Side-chain swaps in a nanobody against a DUF7674 domain-containing protein

The target was a DUF7674 domain-containing protein from Cytophagales, possibly a single domain of it. The site was mostly helical, with a hydrophobic patch bordered by polar and charged side chains. All structures and effects described here were predicted, and none rests on a binding measurement.

Target sequence: MNFIIVKPQLSKEELIELIIKEFPPTKEDILDEIYEGLIHLQVGVLADYTNQCIQKSRFDEVSRIFQFFDAVIDKVDSETDNAFYVSFLEHIDMDDGSNKQNEAIKLLPKKYLEAYKGLRNFS

Starting nanobody sequence: EVQLVESGGGLVQTGGSLRLSCTASGSITSFYFMGWYRQVPGTQYELVAGILSDGSTIYEDSVKGRFTISRDNAKNTLYLQMNSLKPEDTGMYYCAGKRRGPPKLSWGQGTQVTVSS

The predicted pose of the binder on its target:
Amino acid sequence: MNFIIVKPQLSKEELIELIIKEFPPTKEDILDEIYEGLIHLQVGVLADYTNQCIQKSRFDEVSRIFQFFDAVIDKVDSETDNAFYVSFLEHIDMDDGSNKQNEAIKLLPKKYLEAYKGLRNFS
Amino acid sequence: EVQLVESGGGLVQTGGSLRLSCTASGSITSFYFMGWYRQVPGTQYELVAGILSDGSTIYEDSVKGRFTISRDNAKNTLYLQMNSLKPEDTGMYYCAGKRRGPPKLSWGQGTQVTVSS
Repeated sequence: MNFIIVKPQLSKEELIELIIKEFPPTKEDILDEIYEGLIHLQVGVLADYTNQCIQKSRFDEVSRIFQFFDAVIDKVDSETDNAFYVSFLEHIDMDDGSNKQNEAIKLLPKKYLEAYKGLRNFS
Repeated sequence: EVQLVESGGGLVQTGGSLRLSCTASGSITSFYFMGWYRQVPGTQYELVAGILSDGSTIYEDSVKGRFTISRDNAKNTLYLQMNSLKPEDTGMYYCAGKRRGPPKLSWGQGTQVTVSS
């Protein structure tokens, strides 16, 4: 009989601490008191940061953000998982045909590309 | 850029009802989050109810079952139906919305709700 290994699950609070640690420019906006308890708005700050990085051609940082997303998405609760799709992934502008956005979408792990395209079709 | 204007506040007795409206100067479909916040002077803002672009809703525990948030995209209007009002519901009620990117939140100027015992 094998033990069932339960993946460690990141709480919303632990996730927010990780985002602030890895991406310090997000700290002030994520910790705004009016966002407290609103994981969709907090995760949306990371999307806003990603879009700023794309516009500034900071593609190393964009890649780090996507690697972070990929690393945590299987460890979060269902509400936070939804927020990463509808308030992070859906909110990243990578589909207007510009050179910057074309470079950014190449950095998204391919397993998320179908979801991204589906989400943008409803925006 | 987009202006939000609240209406529907007033004085009402305990147990009464009010319906708050928030009309936007542009399309509300661009807001992926809209919500109602309230403040009693000298306190922090408190989220009362929120609605996401997929229609899912969030309520503060003290208003669950009494308040209903809804939106009418064709009228560019967010609503808060407030039933079974209590004196502790008294405060200034603000409509707020979040679009992608800056600015952080769009806010209305507020509408006063006063619940007398």

Residues were numbered sequentially along each chain, without an antibody numbering scheme. Each variant was made from and compared with the reference, the best design up to that point, which was initially the starting nanobody.

1. F33L replaced a CDR1 phenylalanine that rested on target Leu38 and Leu41. The swap was predicted to weaken binding greatly. The variant could not be placed reliably on the target, so its contacts were unknown. Leucine is hydrophobic too, but it probably covered these leucines less well than a broad aromatic ring.

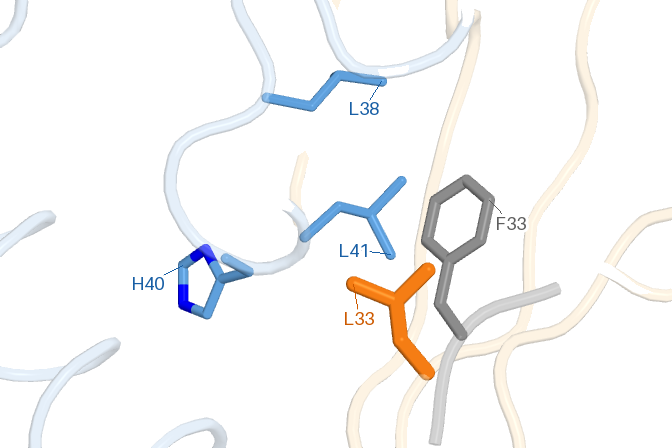
F33L is shown with the old side chain in gray, the new one in orange, and target Leu38, His40 and Leu41 in blue. Dashes in these pictures mark polar contacts in a single prediction; the description keeps to bonds found in a majority of the models.

2. R100Q changed a CDR3 arginine that formed a salt bridge with target Glu90, lay against His91 and sat near the like charge of Arg120. Predicted binding was weaker, and no dependable model of the complex emerged. With neutral glutamine, losing the salt bridge may have cost more than was gained by relieving repulsion.

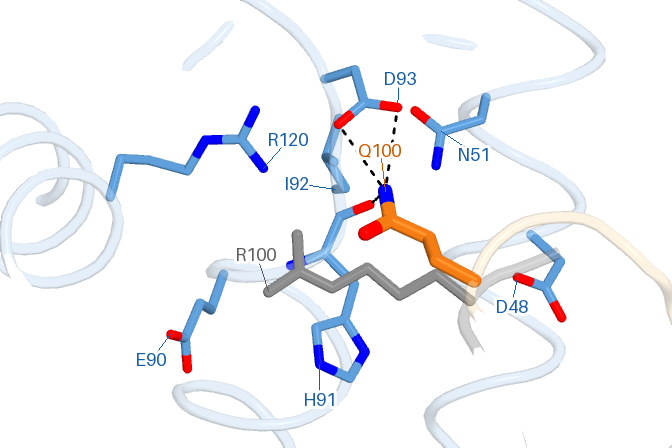
R100Q is shown with target residues including Glu90, His91, Asp93 and Arg120.

3. L52I, R100K and G101N were made together. In CDR2, Leu52 touched target His40; in CDR3, Arg100 met target Glu90 and His91, and the Gly101 backbone hydrogen-bonded to target Asp48. The variant was predicted to bind more weakly. Its placement was uncertain, and the loss could not be assigned to any one swap.

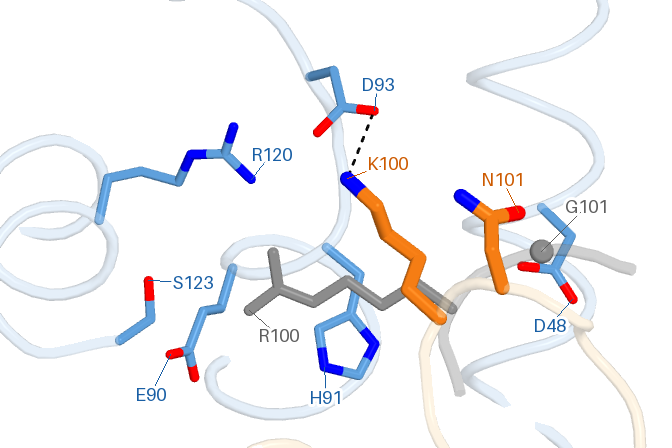
R100K and G101N are shown near target Asp48, Glu90, His91 and Asp93.

4. L52V shortened the CDR2 side chain lying against target His40. This was predicted to strengthen binding, and the variant became the reference. Val52 kept the His40 contact, while binder Asp54 gained a hydrogen bond to target Asn82 and binder Ile58 reached target Leu38. The smaller residue probably let CDR2 settle closer to the surface.

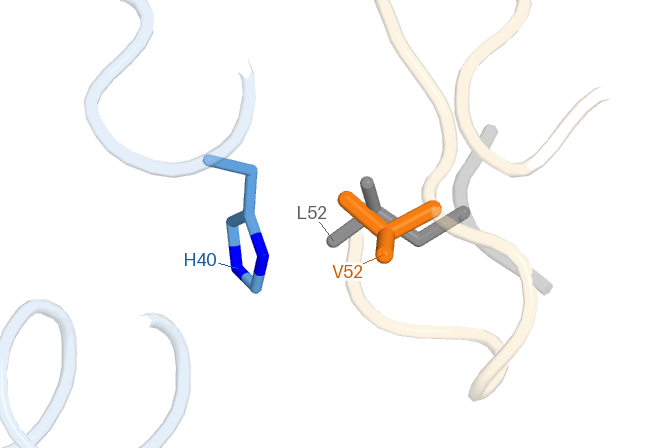
L52V is shown beside target His40.

5. S30I, in CDR1, was combined with R100K and G101N. Ser30 had no lasting target contact. In this reference Arg100 lay on target His91, near Arg120, without the Glu90 salt bridge, and the Gly101 backbone bonded to target Asp48. Predicted binding was much weaker. No reliable complex was obtained, leaving the cause unresolved.

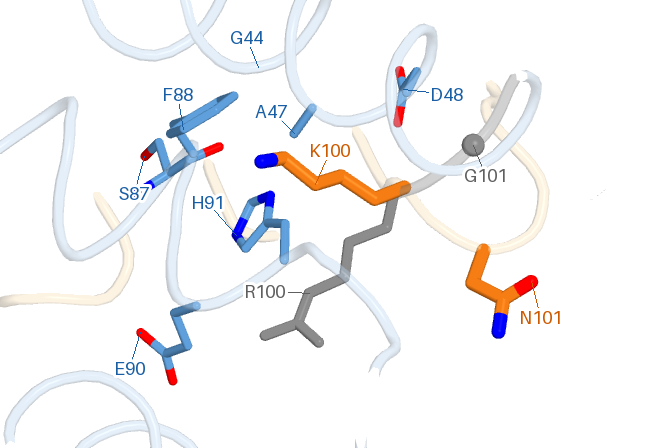
R100K and G101N are overlaid on the reference pose near target Asp48, Glu90 and His91.

6. L105Y put a tyrosine in place of the CDR3 leucine that nestled against target Ile34 and Tyr35. The swap was expected to hurt severely, and the variant had no well-defined position on the target. The larger, rigid ring may not have fitted a space suited to leucine.

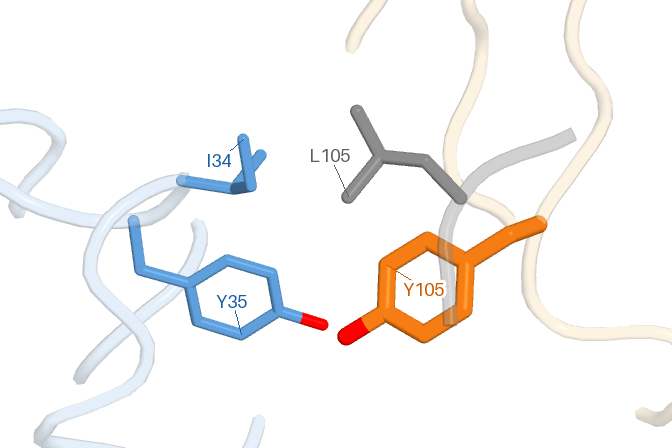
L105Y is overlaid on the reference pose beside target Ile34 and Tyr35.

7. Y32S removed a CDR1 ring that contacted target Leu41 and His91. The variant was predicted to bind far more weakly. Ser32 reached only His91. Binder Phe33 and Ile58 also lost target Leu38, and framework Tyr37 lost its hydrogen bond to the target Ile34 backbone, although binder Asp54 now touched target Val86. These scattered losses suggested that Tyr32 helped seat the whole binding face.

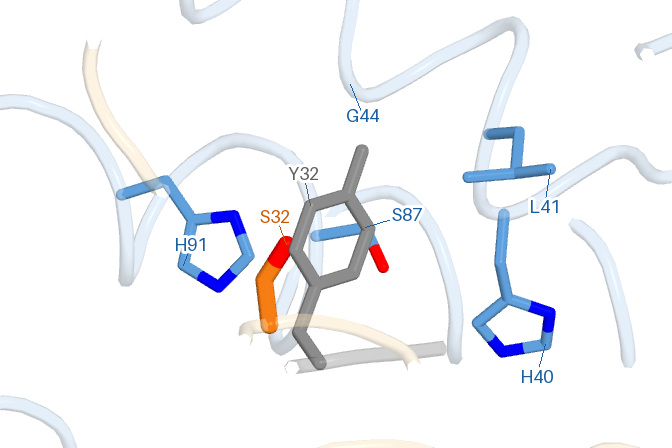
Y32S is shown with target His40, Leu41, Gly44, Ser87 and His91.

8. Y32F, G101S and P103V altered CDR1 and CDR3 together. Tyr32 spanned target Leu41 and His91, and the Gly101 backbone bonded to target Asp48. Pro103 touched target Asp29 and hydrogen-bonded through its backbone to target Tyr35. The combination was predicted to weaken binding greatly. Without a trustworthy structure or separate swaps, loss of the tyrosine hydroxyl could not be distinguished from a change in CDR3 shape.

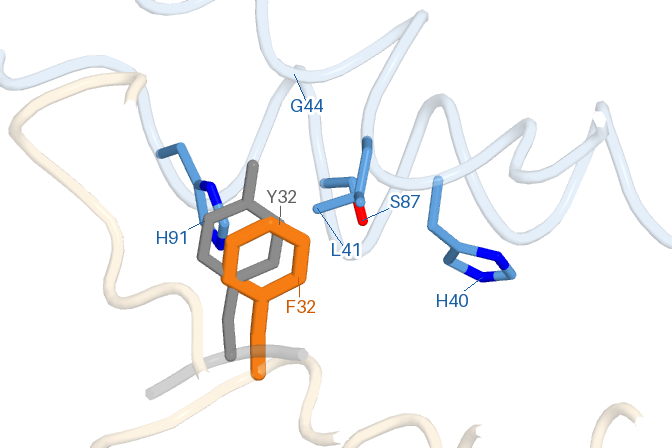
Y32F is shown among target His40, Leu41, Gly44, Ser87 and His91.

9. R100K alone replaced the arginine lying on target His91 near Arg120. Predicted binding was stronger, and the swap was carried forward with L52V. Lys100 kept the His91 contact and formed a salt bridge with target Asp93, though Arg120 remained close. The shorter side chain apparently put its positive charge in a better place to meet an acidic partner.

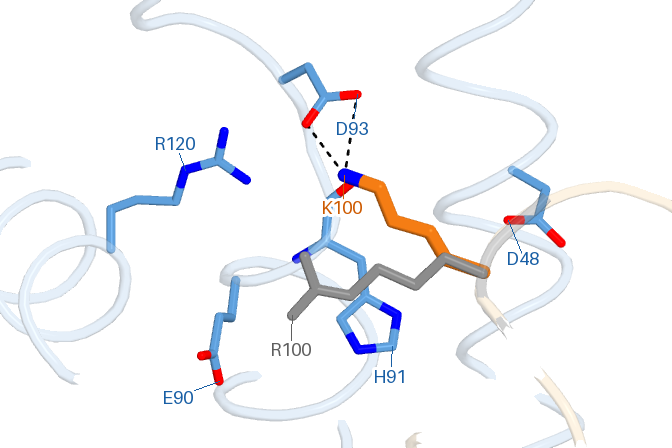
R100K is shown with target Asp48, Glu90, His91, Asp93 and Arg120.

10. S30I, F33W and V52I enlarged side chains in CDR1 and CDR2. Ser30 made no persistent contact, Phe33 covered target Leu38 and Leu41, and Val52 touched target His40. Predicted binding was essentially unchanged, so the reference was retained. Trp33 and Ile52 kept the same partners and Ile30 found none, suggesting that the added bulk was accommodated without net benefit.

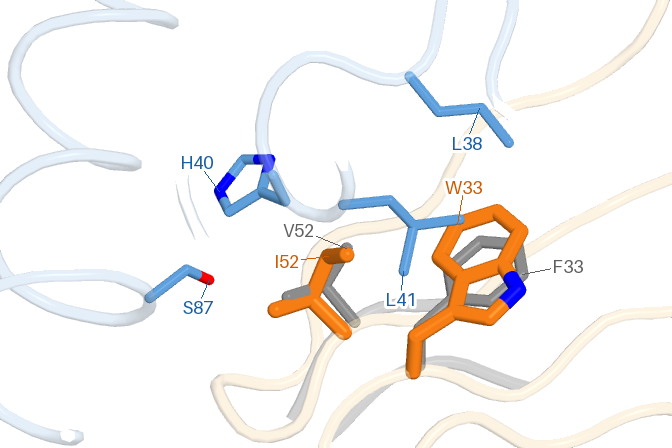
F33W and V52I are shown with target Leu38, His40, Leu41 and Ser87.

11. Y32I, K100L and G101M introduced nonpolar side chains. Tyr32 had contacted target Leu41 and His91, Lys100 target His91 and Asp93, and the Gly101 backbone target Asp48. Together the swaps were expected to hurt badly. The bound arrangement was uncertain; removal of the ring and of the charge were both plausible causes, but neither was isolated here.

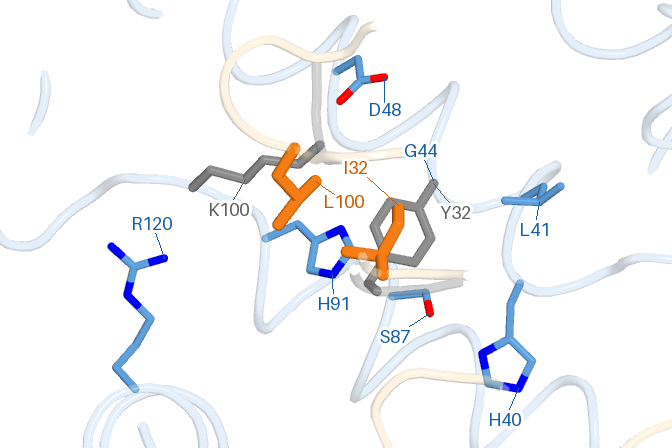
K100L and Y32I are overlaid on the reference pose near target Leu41, Asp48, His91 and Arg120.

12. K100N substituted a short, neutral amide for the lysine that lay on target His91 and paired with Asp93. The variant was predicted to bind much more weakly. Asn100 still touched His91 and hydrogen-bonded to its backbone, as well as to target Asn51 and Asp93. However, binder Tyr32 traded target Leu41 for Ser87, and binder Phe33 lost target Leu38. The new hydrogen bonds seemingly could not make up for the lost salt bridge and hydrophobic packing.

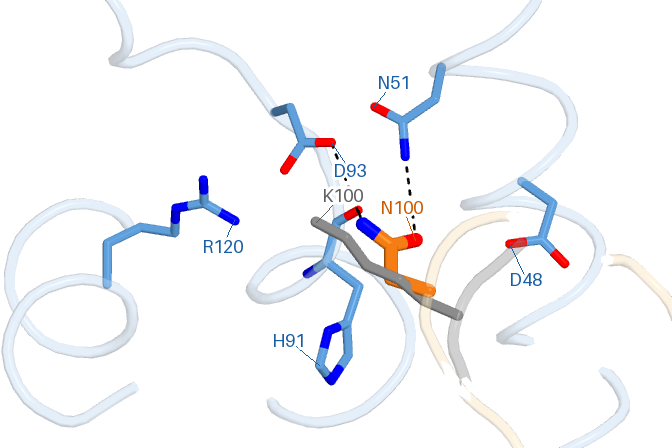
K100N is shown with target Asp48, Asn51, His91, Asp93 and Arg120.

13. F33W, G101N and P102V were introduced together. Phe33 covered target Leu38 and Leu41, the Gly101 backbone bonded to target Asp48, and Pro102 in CDR3 had no regular partner. The combination was predicted to strengthen binding greatly and became the reference. Trp33 stayed on both leucines, and Val102 only grazed Asp48. Asn101 preserved the backbone bond while also packing against and hydrogen-bonding to target Asn51. That added contact was a plausible source of the gain, although this variant did not separate the three swaps.

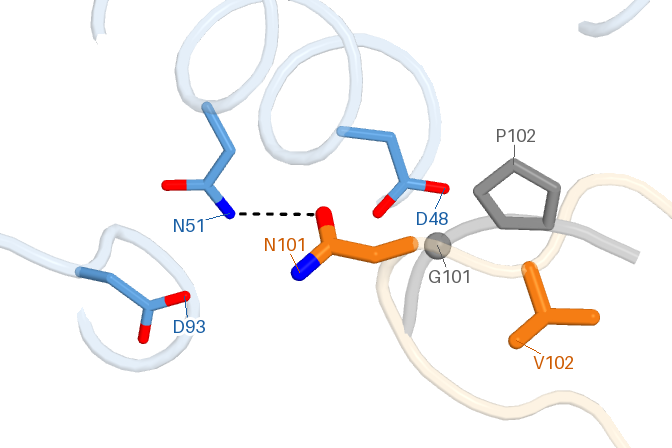
G101N and P102V are shown with target Asp48, Asn51 and Asp93.

14. W33F, V52I and V102A changed the tryptophan on target Leu38 and Leu41, the valine on target His40, and the valine brushing target Asp48. The variant was predicted to bind about as tightly as the reference, which was kept. Each new residue had the same partners as the old one. This suggested that neither Trp33 nor Val102 was essential to the preceding gain, pointing indirectly to Asn101.

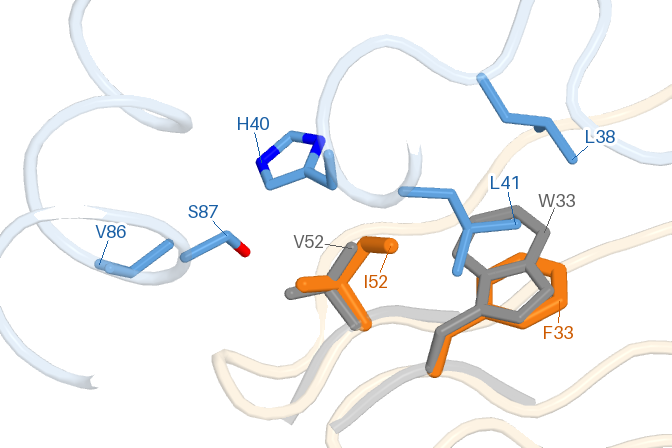
W33F and V52I are shown with target Leu38, His40, Leu41, Val86 and Ser87.

15. N101L placed a nonpolar side chain of similar size where asparagine engaged target Asn51 and, through its backbone, Asp48. Predicted binding was far weaker. Leu101 kept the backbone bond and leaned on Asp48, but lost Asn51. New contacts from binder Lys98 and Pro103 to target Tyr35 did not compensate. Leucine probably suited this polar spot poorly because its side chain cannot form hydrogen bonds.

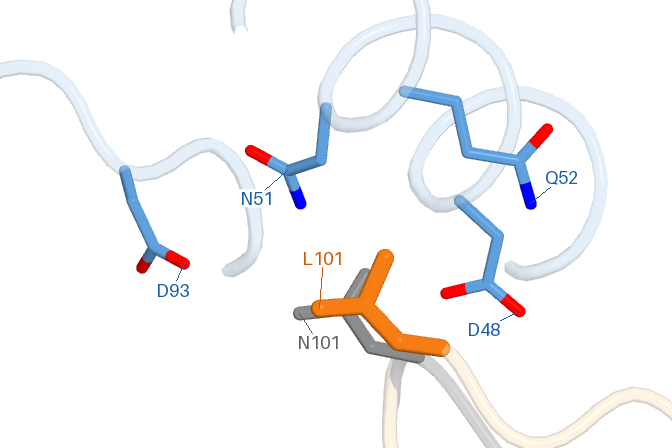
N101L is shown with target Asp48, Asn51, Gln52 and Asp93.

16. N101H exchanged the same asparagine, bonded to target Asp48 and Asn51, for a larger polar ring. The swap was predicted to weaken binding sharply. His101 retained those contacts and added a hydrogen bond to target Asp93, but binder Lys100 lost its salt bridge with Asp93 and a hydrogen bond to the target His91 backbone. Histidine may have displaced its neighbor from a more valuable interaction.

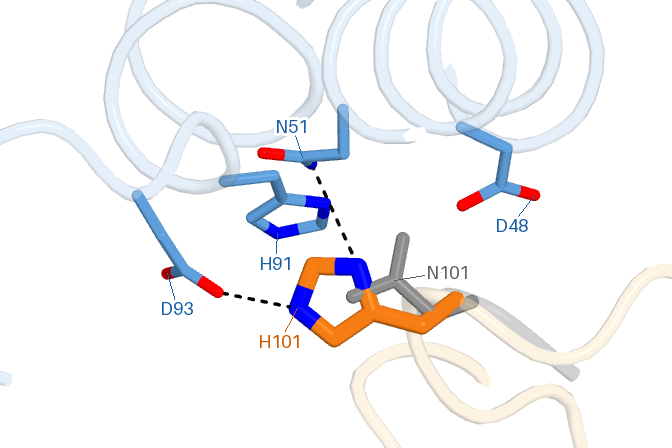
N101H is shown with target Asp48, Asn51, His91 and Asp93.

The best design overall was variant 13, which carried F33W, L52V, R100K, G101N and P102V. It was predicted to bind far more tightly than the starting nanobody, and its interface was modelled with confidence.

Final nanobody sequence: EVQLVESGGGLVQTGGSLRLSCTASGSITSFYWMGWYRQVPGTQYELVAGIVSDGSTIYEDSVKGRFTISRDNAKNTLYLQMNSLKPEDTGMYYCAGKRKNVPKLSWGQGTQVTVSS

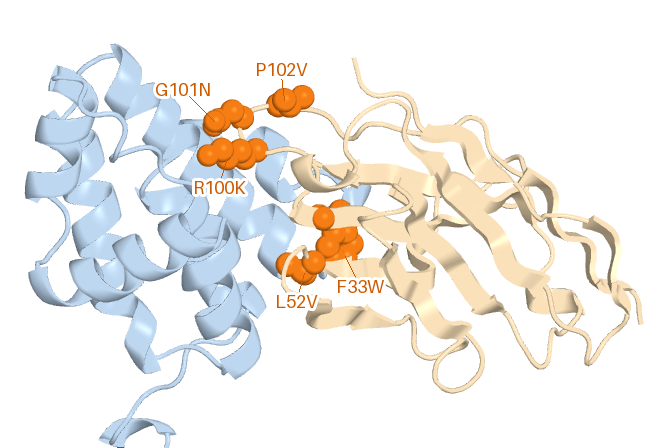
The whole final complex is shown with the target in pale blue, the binder in pale orange, and side chains that differ from the start as orange spheres.

On the hydrophobic patch, the predictions favored aromatic residues in CDR1: Tyr32 across target Leu41 and His91, and phenylalanine or tryptophan at binder position 33 over target Leu38 and Leu41. Against target His40, valine was preferred to leucine at binder position 52, and isoleucine was tolerated in some combinations. Binder Leu105 covered target Tyr35. Binder Tyr37 and Trp107 on target Ile34, and binder Lys98 paired with target Asp48, also supported the modelled interface but were never varied.

At the polar edge, the predictions favored a lysine at binder position 100 to reach target Asp93, beside an asparagine at 101 to meet target Asn51. This pair seemed to depend on context, since it was also present in variants 3 and 5, whose predicted binding was weaker. The changes to avoid, by these predictions, were removing the ring at binder position 32 or 33, putting tyrosine at 105, neutralizing 100, and placing leucine or histidine at 101. Extra hydrogen bonds were not expected to help when they came at the cost of the Asp93 salt bridge or the packing on the target leucines.